# A nanobody against an Aurantimonas peptidoglycan-binding protein

Our target is a peptidoglycan-binding domain-containing protein from Aurantimonas, possibly just one domain of it: MSPTLKERDESMDVYALQIVLGALGYCTSMDGTYGRMTTNAVSHFQEKHKLPMTGEADSRTARRIKLEIQERGRRLRSAALAAGQVA

Our starting binder is a 116-residue nanobody: EVQLQASGGGLVQAGGSLRLSCAASRSIADILFDGWYRQAPGKQRELVASIVSDISNIYPDSVKGRFAISRDNAENTVYLQMNSLKPEDTAVYYCNTAETVTKFFWGQGTQVTVSS

Co-folded model of the target and the binder:
């Protein structure tokens, strides 16, 4: 079961999506309501990563978001090592 | 299938500290996100702390500097350290862990009561 999150949804799952989108640099209201800002952020992410621009967080989009978070984490770690900030 | 158990709530005087625990029934190999939330009577549930994997810890201004989230992978447990507690922090606290943004596991709440 992989429910799609979409405009007008209100839930704690939407809240968690908004937190993750914020970590990727998107502005959302972070209120647990899937509004226009959340739709626009998901659409932009989809366009950037060559997914259908539905504005809806389906399982395919969710998987790609996770991969992007993981890749960004690797880049941040690599940049810290290059700057001599290894703890 | 993961079961989360939130614990560590209780009664504490204002200015005090408390540590909440959110233990998973088994390890989750590839965690995207952990979060702590609270809900006071008559209010909506709100985020108080989150870990987004390998990127950042996130706190709203109302708790920034007072609350700290952490994860112990060896114990499959996420903690919320709450310092300088205020009566306004009184709420039921909930935790979650996500594998993806559409696959979440939620714990039952634990009550925190801060007396003046």
């Amino acid at each position: 079961m992989s429910p799609t999150l979409k405009e007008r949804d209100e839930s704690m799952d939407v809240y968690a999506l908004q937190i993750v989108l914020g970590a990727l640099g998107y502005c959302t209201s972070m209120d647990g309501t899937y509004g226009r800002m959340t739709t626009n952020a998901v659409s932009h992410f989809q366009e950037k990563h060559k997914l259908p621009m539905t504005g809806e967080a389906d399982s395919r989009t969710a998987r790609r978001i996770k991969l992007e978070i993981q890749e960004r984490g690797r880049r941040l770690r690599s940049a810290a090592l290059a700057a001599g900030q290894v703890a | 299938e993961v079961q989360l158990q939130a614990s560590g709530g209780g009664l504490v005087q204002a200015g005090g500290s408390l540590r909440l625990s959110c233990a998973a029934s088994r390890s989750i190999a590839d965690i995207l996100f952990d979060g702590w939330y609270r809900q006071a009577p008559g209010k909506q549930r709100e985020l108080v702390a989150s870990i987004v994997s390998d990127i950042s810890n996130i706190y709203p201004d109302s708790v920034k500097g007072r609350f700290a989230i952490s994860r112990d992978n060896a114990e499959n447990t996420v903690y919320l350290q709450m310092n300088s507690l205020k009566p306004e922090d009184t709420a039921v606290y909930y935790c979650n862990t996500a594998e993806t943004v559409t696959k979440f596991f939620w714990g039952q709440g634990t009550q925190v009561t801060v007396s003046s």

The site is mostly helical. On the target, Ala16, Ile19, Val20, Ala23 and Ile69 offer a nonpolar surface, accompanied by charged residues such as Asp13 and Lys66. The nanobody meets it with all three binding loops, CDR1 to CDR3, and with part of its framework. We number each chain sequentially, without an antibody numbering scheme.

Every structure and verdict on binding here is predicted, and none comes from an experiment. Each design makes one substitution in the best design so far and is compared with it.

## Beside the target's Ile19 and Asp13

We begin in CDR2 with I58H, replacing an isoleucine that only grazes the target's Ile19. The modelled interaction gets stronger, and we keep His58. Yet the histidine makes just the same glancing contact. Elsewhere, the binder's Val52 reaches the target's Val20, while the binder's Asp30 loses its salt bridge to Lys66 and its hydrogen bond to Gln70. These shifts offer no clear explanation for the gain.

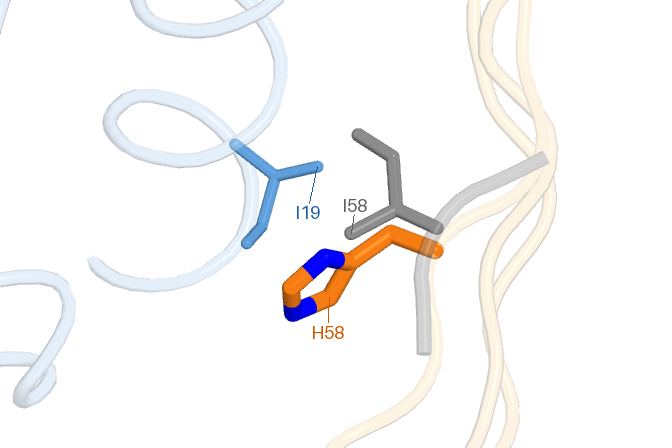
I58H near the target's Ile19, with the old side chain in gray, the new one in orange and target residues in blue. Only one of the repeated predictions is pictured each time, with dashes for its possible hydrogen bonds; the text counts only contacts that most of the models share.

Now take F104H, in CDR3, where the phenylalanine lies against the target's Asp13 and Ala16. This strengthens the modelled interaction, so the best design so far carries both His58 and His104. The new histidine gives up Ala16 and forms a hydrogen bond to Asp13. A smaller, polar ring is probably a better neighbour for a carboxylate, since phenylalanine covers the charge without offering it a hydrogen bond.

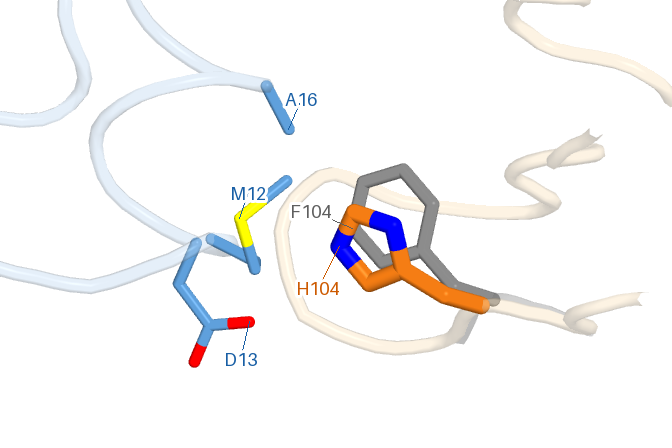
F104H with the target's Met12, Asp13 and Ala16, the old binder superimposed on the new pose.

## Along the helix from Lys66 to Leu76

D30E lengthens an acidic side chain in CDR1. In the current model, the binder's Asp30 again has its salt bridge to the target's Lys66 and its hydrogen bond to Gln70. The modelled interaction holds steady, and Asp30 stays. Glutamate loses both links, but rests against Lys66 and makes a backbone hydrogen bond to it. Apparently one way of engaging this lysine serves about as well as another.

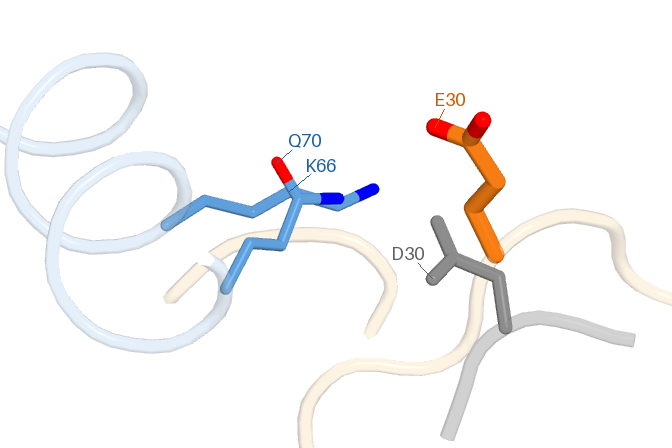
D30E beside the target's Lys66 and Gln70.

Further along, the CDR2 residue Ile55 touches the target's Ala23, Ile69, Arg72, Gly73 and Leu76. I55V trims it by one carbon. We see essentially no change in the modelled interaction, and we retain isoleucine. Valine reaches only Arg72 and Leu76, which suggests that a smaller nonpolar contact is enough here.

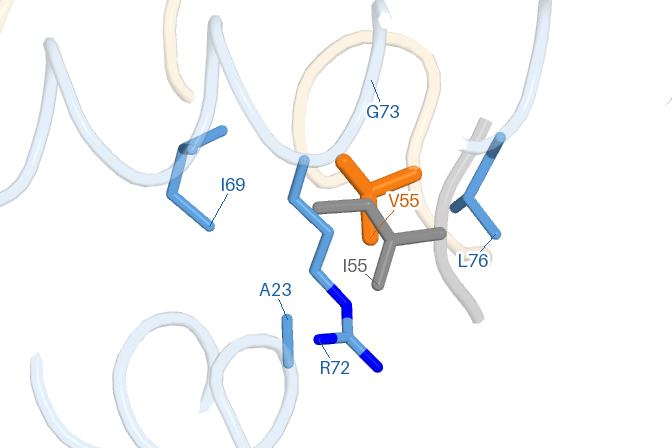
I55V among the target's Ala23, Ile69, Arg72, Gly73 and Leu76.

What about I55T, which puts a hydroxyl group into that same set of contacts? The modelled interaction gets weaker, so Ile55 remains. Threonine touches Arg72 and Leu76, just as valine does, and the two side chains are nearly the same shape. That points to polarity as the likely cost: the hydroxyl sits near nonpolar surface and finds no hydrogen-bond partner on the target.

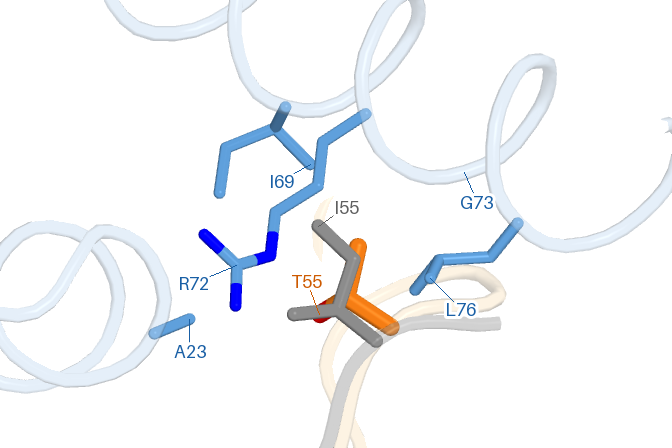
I55T with the target's Ala23, Ile69, Arg72, Gly73 and Leu76.

## Around Tyr15, Ile19 and Val20

S50R swaps a small CDR2 serine, in contact with the target's Ile19, for a long, charged arginine. The modelled interaction comes out about the same, and we stay with serine. Arginine keeps Ile19 and adds a hydrogen bond to the target's Tyr15, but the binder's Leu47 loses its hold on that tyrosine. The gain and the loss may simply cancel.

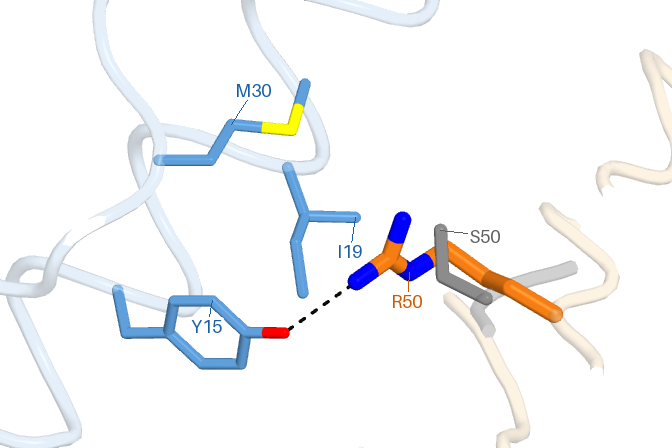
S50R near the target's Tyr15, Ile19 and Met30.

In CDR1, Phe33 covers the target's Ala16, Ile19 and Val20, and F33W enlarges its ring. The modelled interaction is neither stronger nor weaker, so the substitution is not carried forward. Tryptophan keeps Ala16 and Ile19, while Val20 picks up a contact from the binder's Val52 instead. This patch seems to accept either aromatic residue, with no reward for extra size.

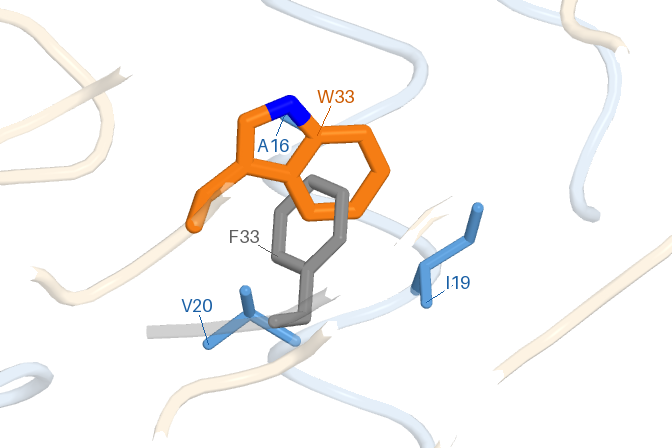
F33W against the target's Ala16, Ile19 and Val20.

## Around Asp13, Ile19 and Lys66

H104W places tryptophan in CDR3, where the histidine has its hydrogen bond to the target's Asp13. The modelled interaction becomes much weaker, and we keep His104. Tryptophan lies against Asp13 and Ala16, as phenylalanine did, without making that bond. Taken together, the three rings suggest that this spot prefers a compact polar group to a large, mostly nonpolar one.

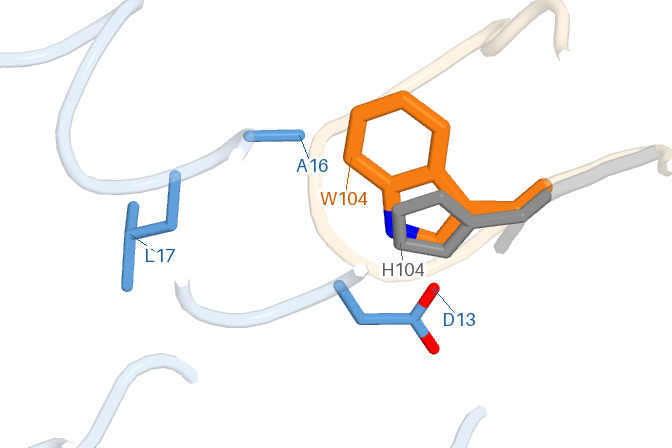
H104W with the target's Asp13, Ala16 and Leu17, the old binder superimposed on the new pose.

With S50N we return to the serine that touches the target's Ile19. Asparagine weakens the modelled interaction and is set aside. It still touches Ile19, and nothing else shifts, so the contacts do not explain the loss. Size alone cannot be the answer, because arginine is tolerated. Perhaps the amide is partly buried without a partner, whereas arginine can reach Tyr15.

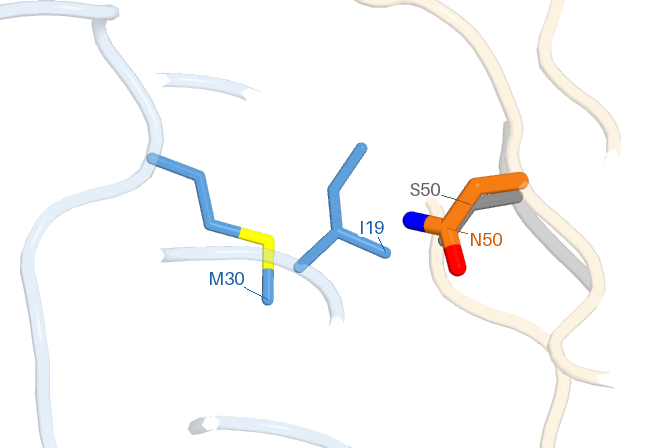
S50N beside the target's Ile19 and Met30.

The CDR1 residue Leu32 nestles among the target's Val20, Lys66 and Ile69. With L32W, the modelled interaction weakens sharply, so leucine stays. Tryptophan keeps Lys66 and Ile69 but loses Val20, and the binder's Tyr37 and Leu47 both lose contacts with the target's Tyr15. The rigid double ring is probably too bulky for this space and changes how the nanobody sits.

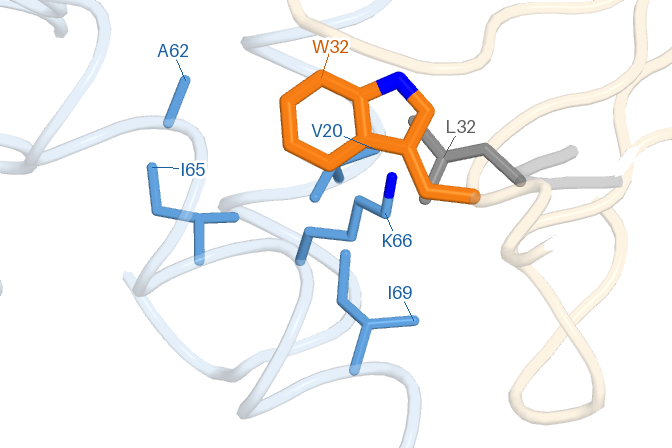
L32W among the target's Val20, Ala62, Ile65, Lys66 and Ile69.

## CDR2 and CDR1 against the target's surface

H58I restores the original isoleucine at a position where histidine now touches the target's Met30. The modelled interaction is about unchanged, and His58 is retained. Isoleucine contacts both Met30 and Ala23. Notice that the earlier advantage of histidine does not show up now that His104 is present, so we should be wary of calling His58 a requirement.

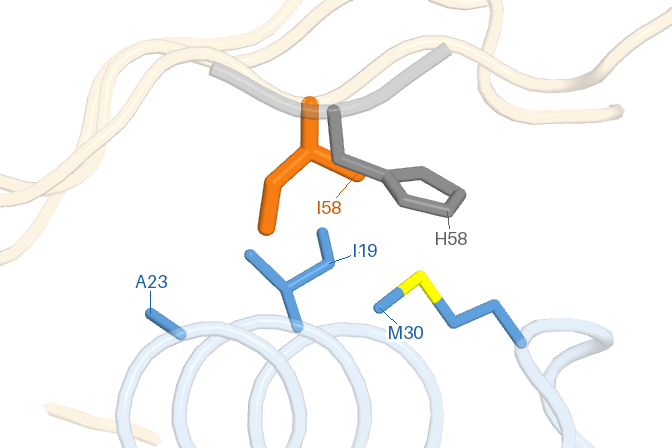
H58I near the target's Ile19, Ala23 and Met30.

Also in CDR2, Asp54 touches the target's Gly73 and forms a salt bridge with Arg77. D54V makes this residue nonpolar. The result is a weaker modelled interaction, and Asp54 stays. Valine keeps the Gly73 contact but cannot pair with arginine. That lost pairing could contribute, as could fitting a branched side chain into the loop, and this design alone cannot separate the two.

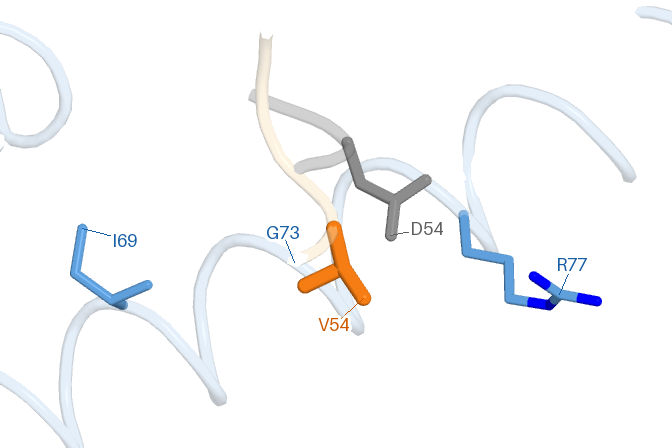
D54V with the target's Ile69, Gly73 and Arg77.

L32E brings a charge to the leucine's place among the target's Val20, Lys66 and Ile69. It makes little difference to the modelled interaction, and we continue with Leu32. Glutamate preserves all three contacts and adds a hydrogen bond to the backbone of Lys66. Set beside tryptophan, it suggests that size and flexibility matter more here than being strictly nonpolar.

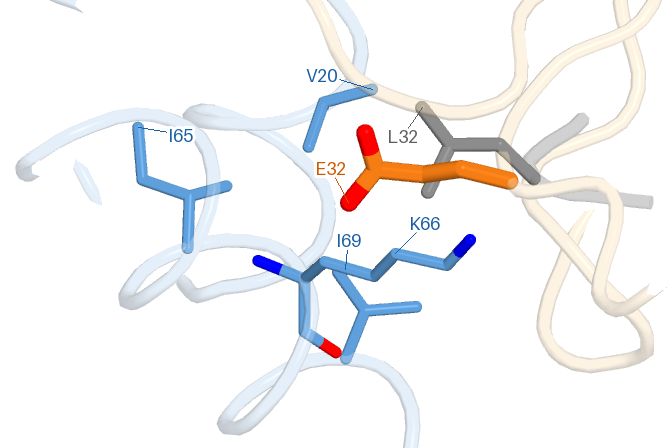
L32E among the target's Val20, Ile65, Lys66 and Ile69.

D54P puts proline in place of the aspartate that meets the target's Gly73 and Arg77. The modelled interaction stays level, and we leave Asp54 in place. Like valine, proline touches Gly73 and has no salt bridge, so losing that bridge cannot by itself account for valine's result. Aspartate and proline are both common in turns, and loop shape may be what matters, though the contacts do not settle it.

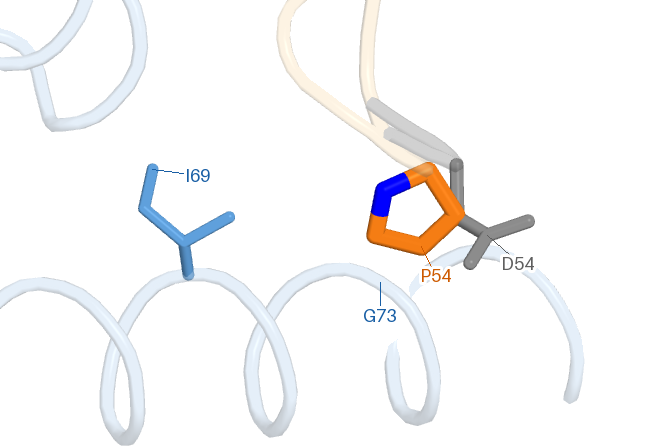
D54P with the target's Ile69 and Gly73, the old binder superimposed on the new pose.

## The target's N-terminus and the surface near Leu76

In CDR3, Thr102 has a hydrogen bond to the target's Ser2 and also touches Asp13. T102L replaces it with a longer, nonpolar side chain. The modelled interaction gets stronger, and this becomes the best design so far. Leucine leaves both old partners and settles among the target's Pro3, Thr4, Leu5, Asp58 and Ala62. Filling this nook probably buries enough nonpolar surface to outweigh a hydrogen bond near the end of the chain.

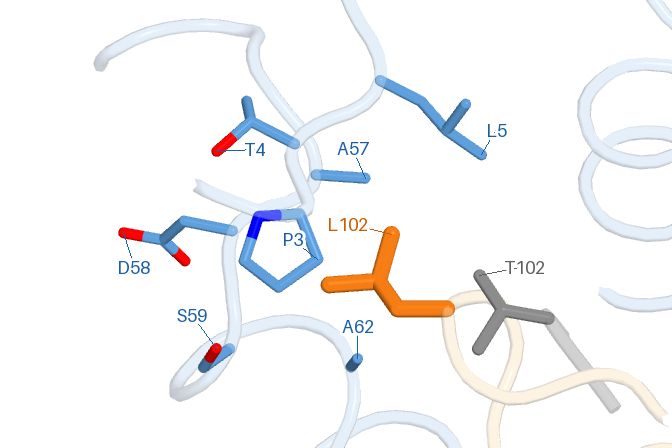
T102L among the target's Pro3, Thr4, Leu5, Ala57, Asp58, Ser59 and Ala62.

With Leu102 in place, we revisit I55V, where the isoleucine now touches the target's Ile69, Arg72 and Leu76. Once again the modelled interaction hardly moves, and isoleucine stays. Valine lets go of Ile69 and keeps the other two, which supports the idea that isoleucine's extra carbon is dispensable.

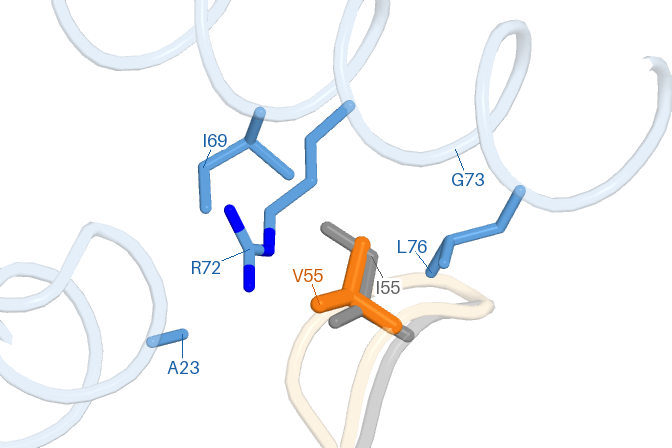
I55V in the Leu102 design, with the target's Ala23, Ile69, Arg72, Gly73 and Leu76.

## What this target asks of a binder

The best design overall combines I58H, F104H and T102L. Its modelled interaction is much stronger than that of the starting nanobody, and its interface is predicted with confidence.

Here is its sequence: EVQLQASGGGLVQAGGSLRLSCAASRSIADILFDGWYRQAPGKQRELVASIVSDISNHYPDSVKGRFAISRDNAENTVYLQMNSLKPEDTAVYYCNTAETVLKHFWGQGTQVTVSS

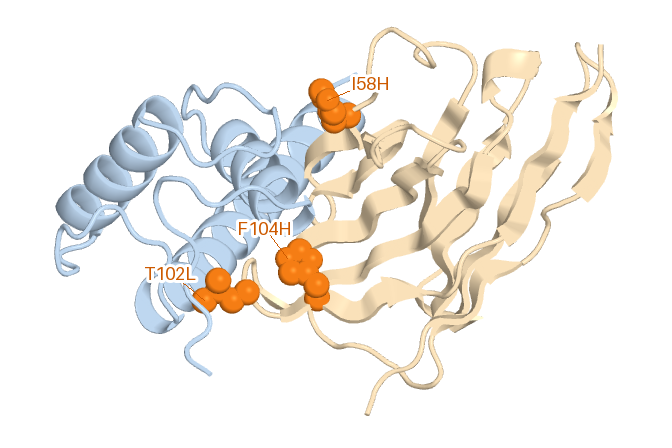
The final complex, with the target in pale blue, the binder in pale orange and the side chains that differ from the start as orange spheres.

The predictions favor a broad nonpolar core. The binder's Leu32, Phe33, Val52 and Val101 together cover the target's Ala16, Leu17, Ile19, Val20 and Ile69. Framework residues Tyr37, Arg45, Leu47 and Trp106 meet Met12 and Tyr15, while Asp30 and Glu99 make backbone hydrogen bonds to Lys66. Many of these positions are never varied, so we know their modelled contacts but not their preferences.

In CDR3, the models favor leucine at 102, to fill the nook by the target's Leu5 and Ala62, and a compact polar ring at 104, beside Asp13. His104 still touches Asp13 in the final model, although its hydrogen bond is absent there. Position 55 does best with a nonpolar side chain, either isoleucine or valine, and position 32 with a moderately sized, flexible one. There is latitude at 30, 33 and 58, and neither salt bridge, to Lys66 or to Arg77, appears essential.

Above all, the predictions argue against tryptophan at 32 or 104. They also disfavor threonine at 55, asparagine at 50 and valine at 54. What they reward is a side chain whose size and polarity suit its own small part of the target.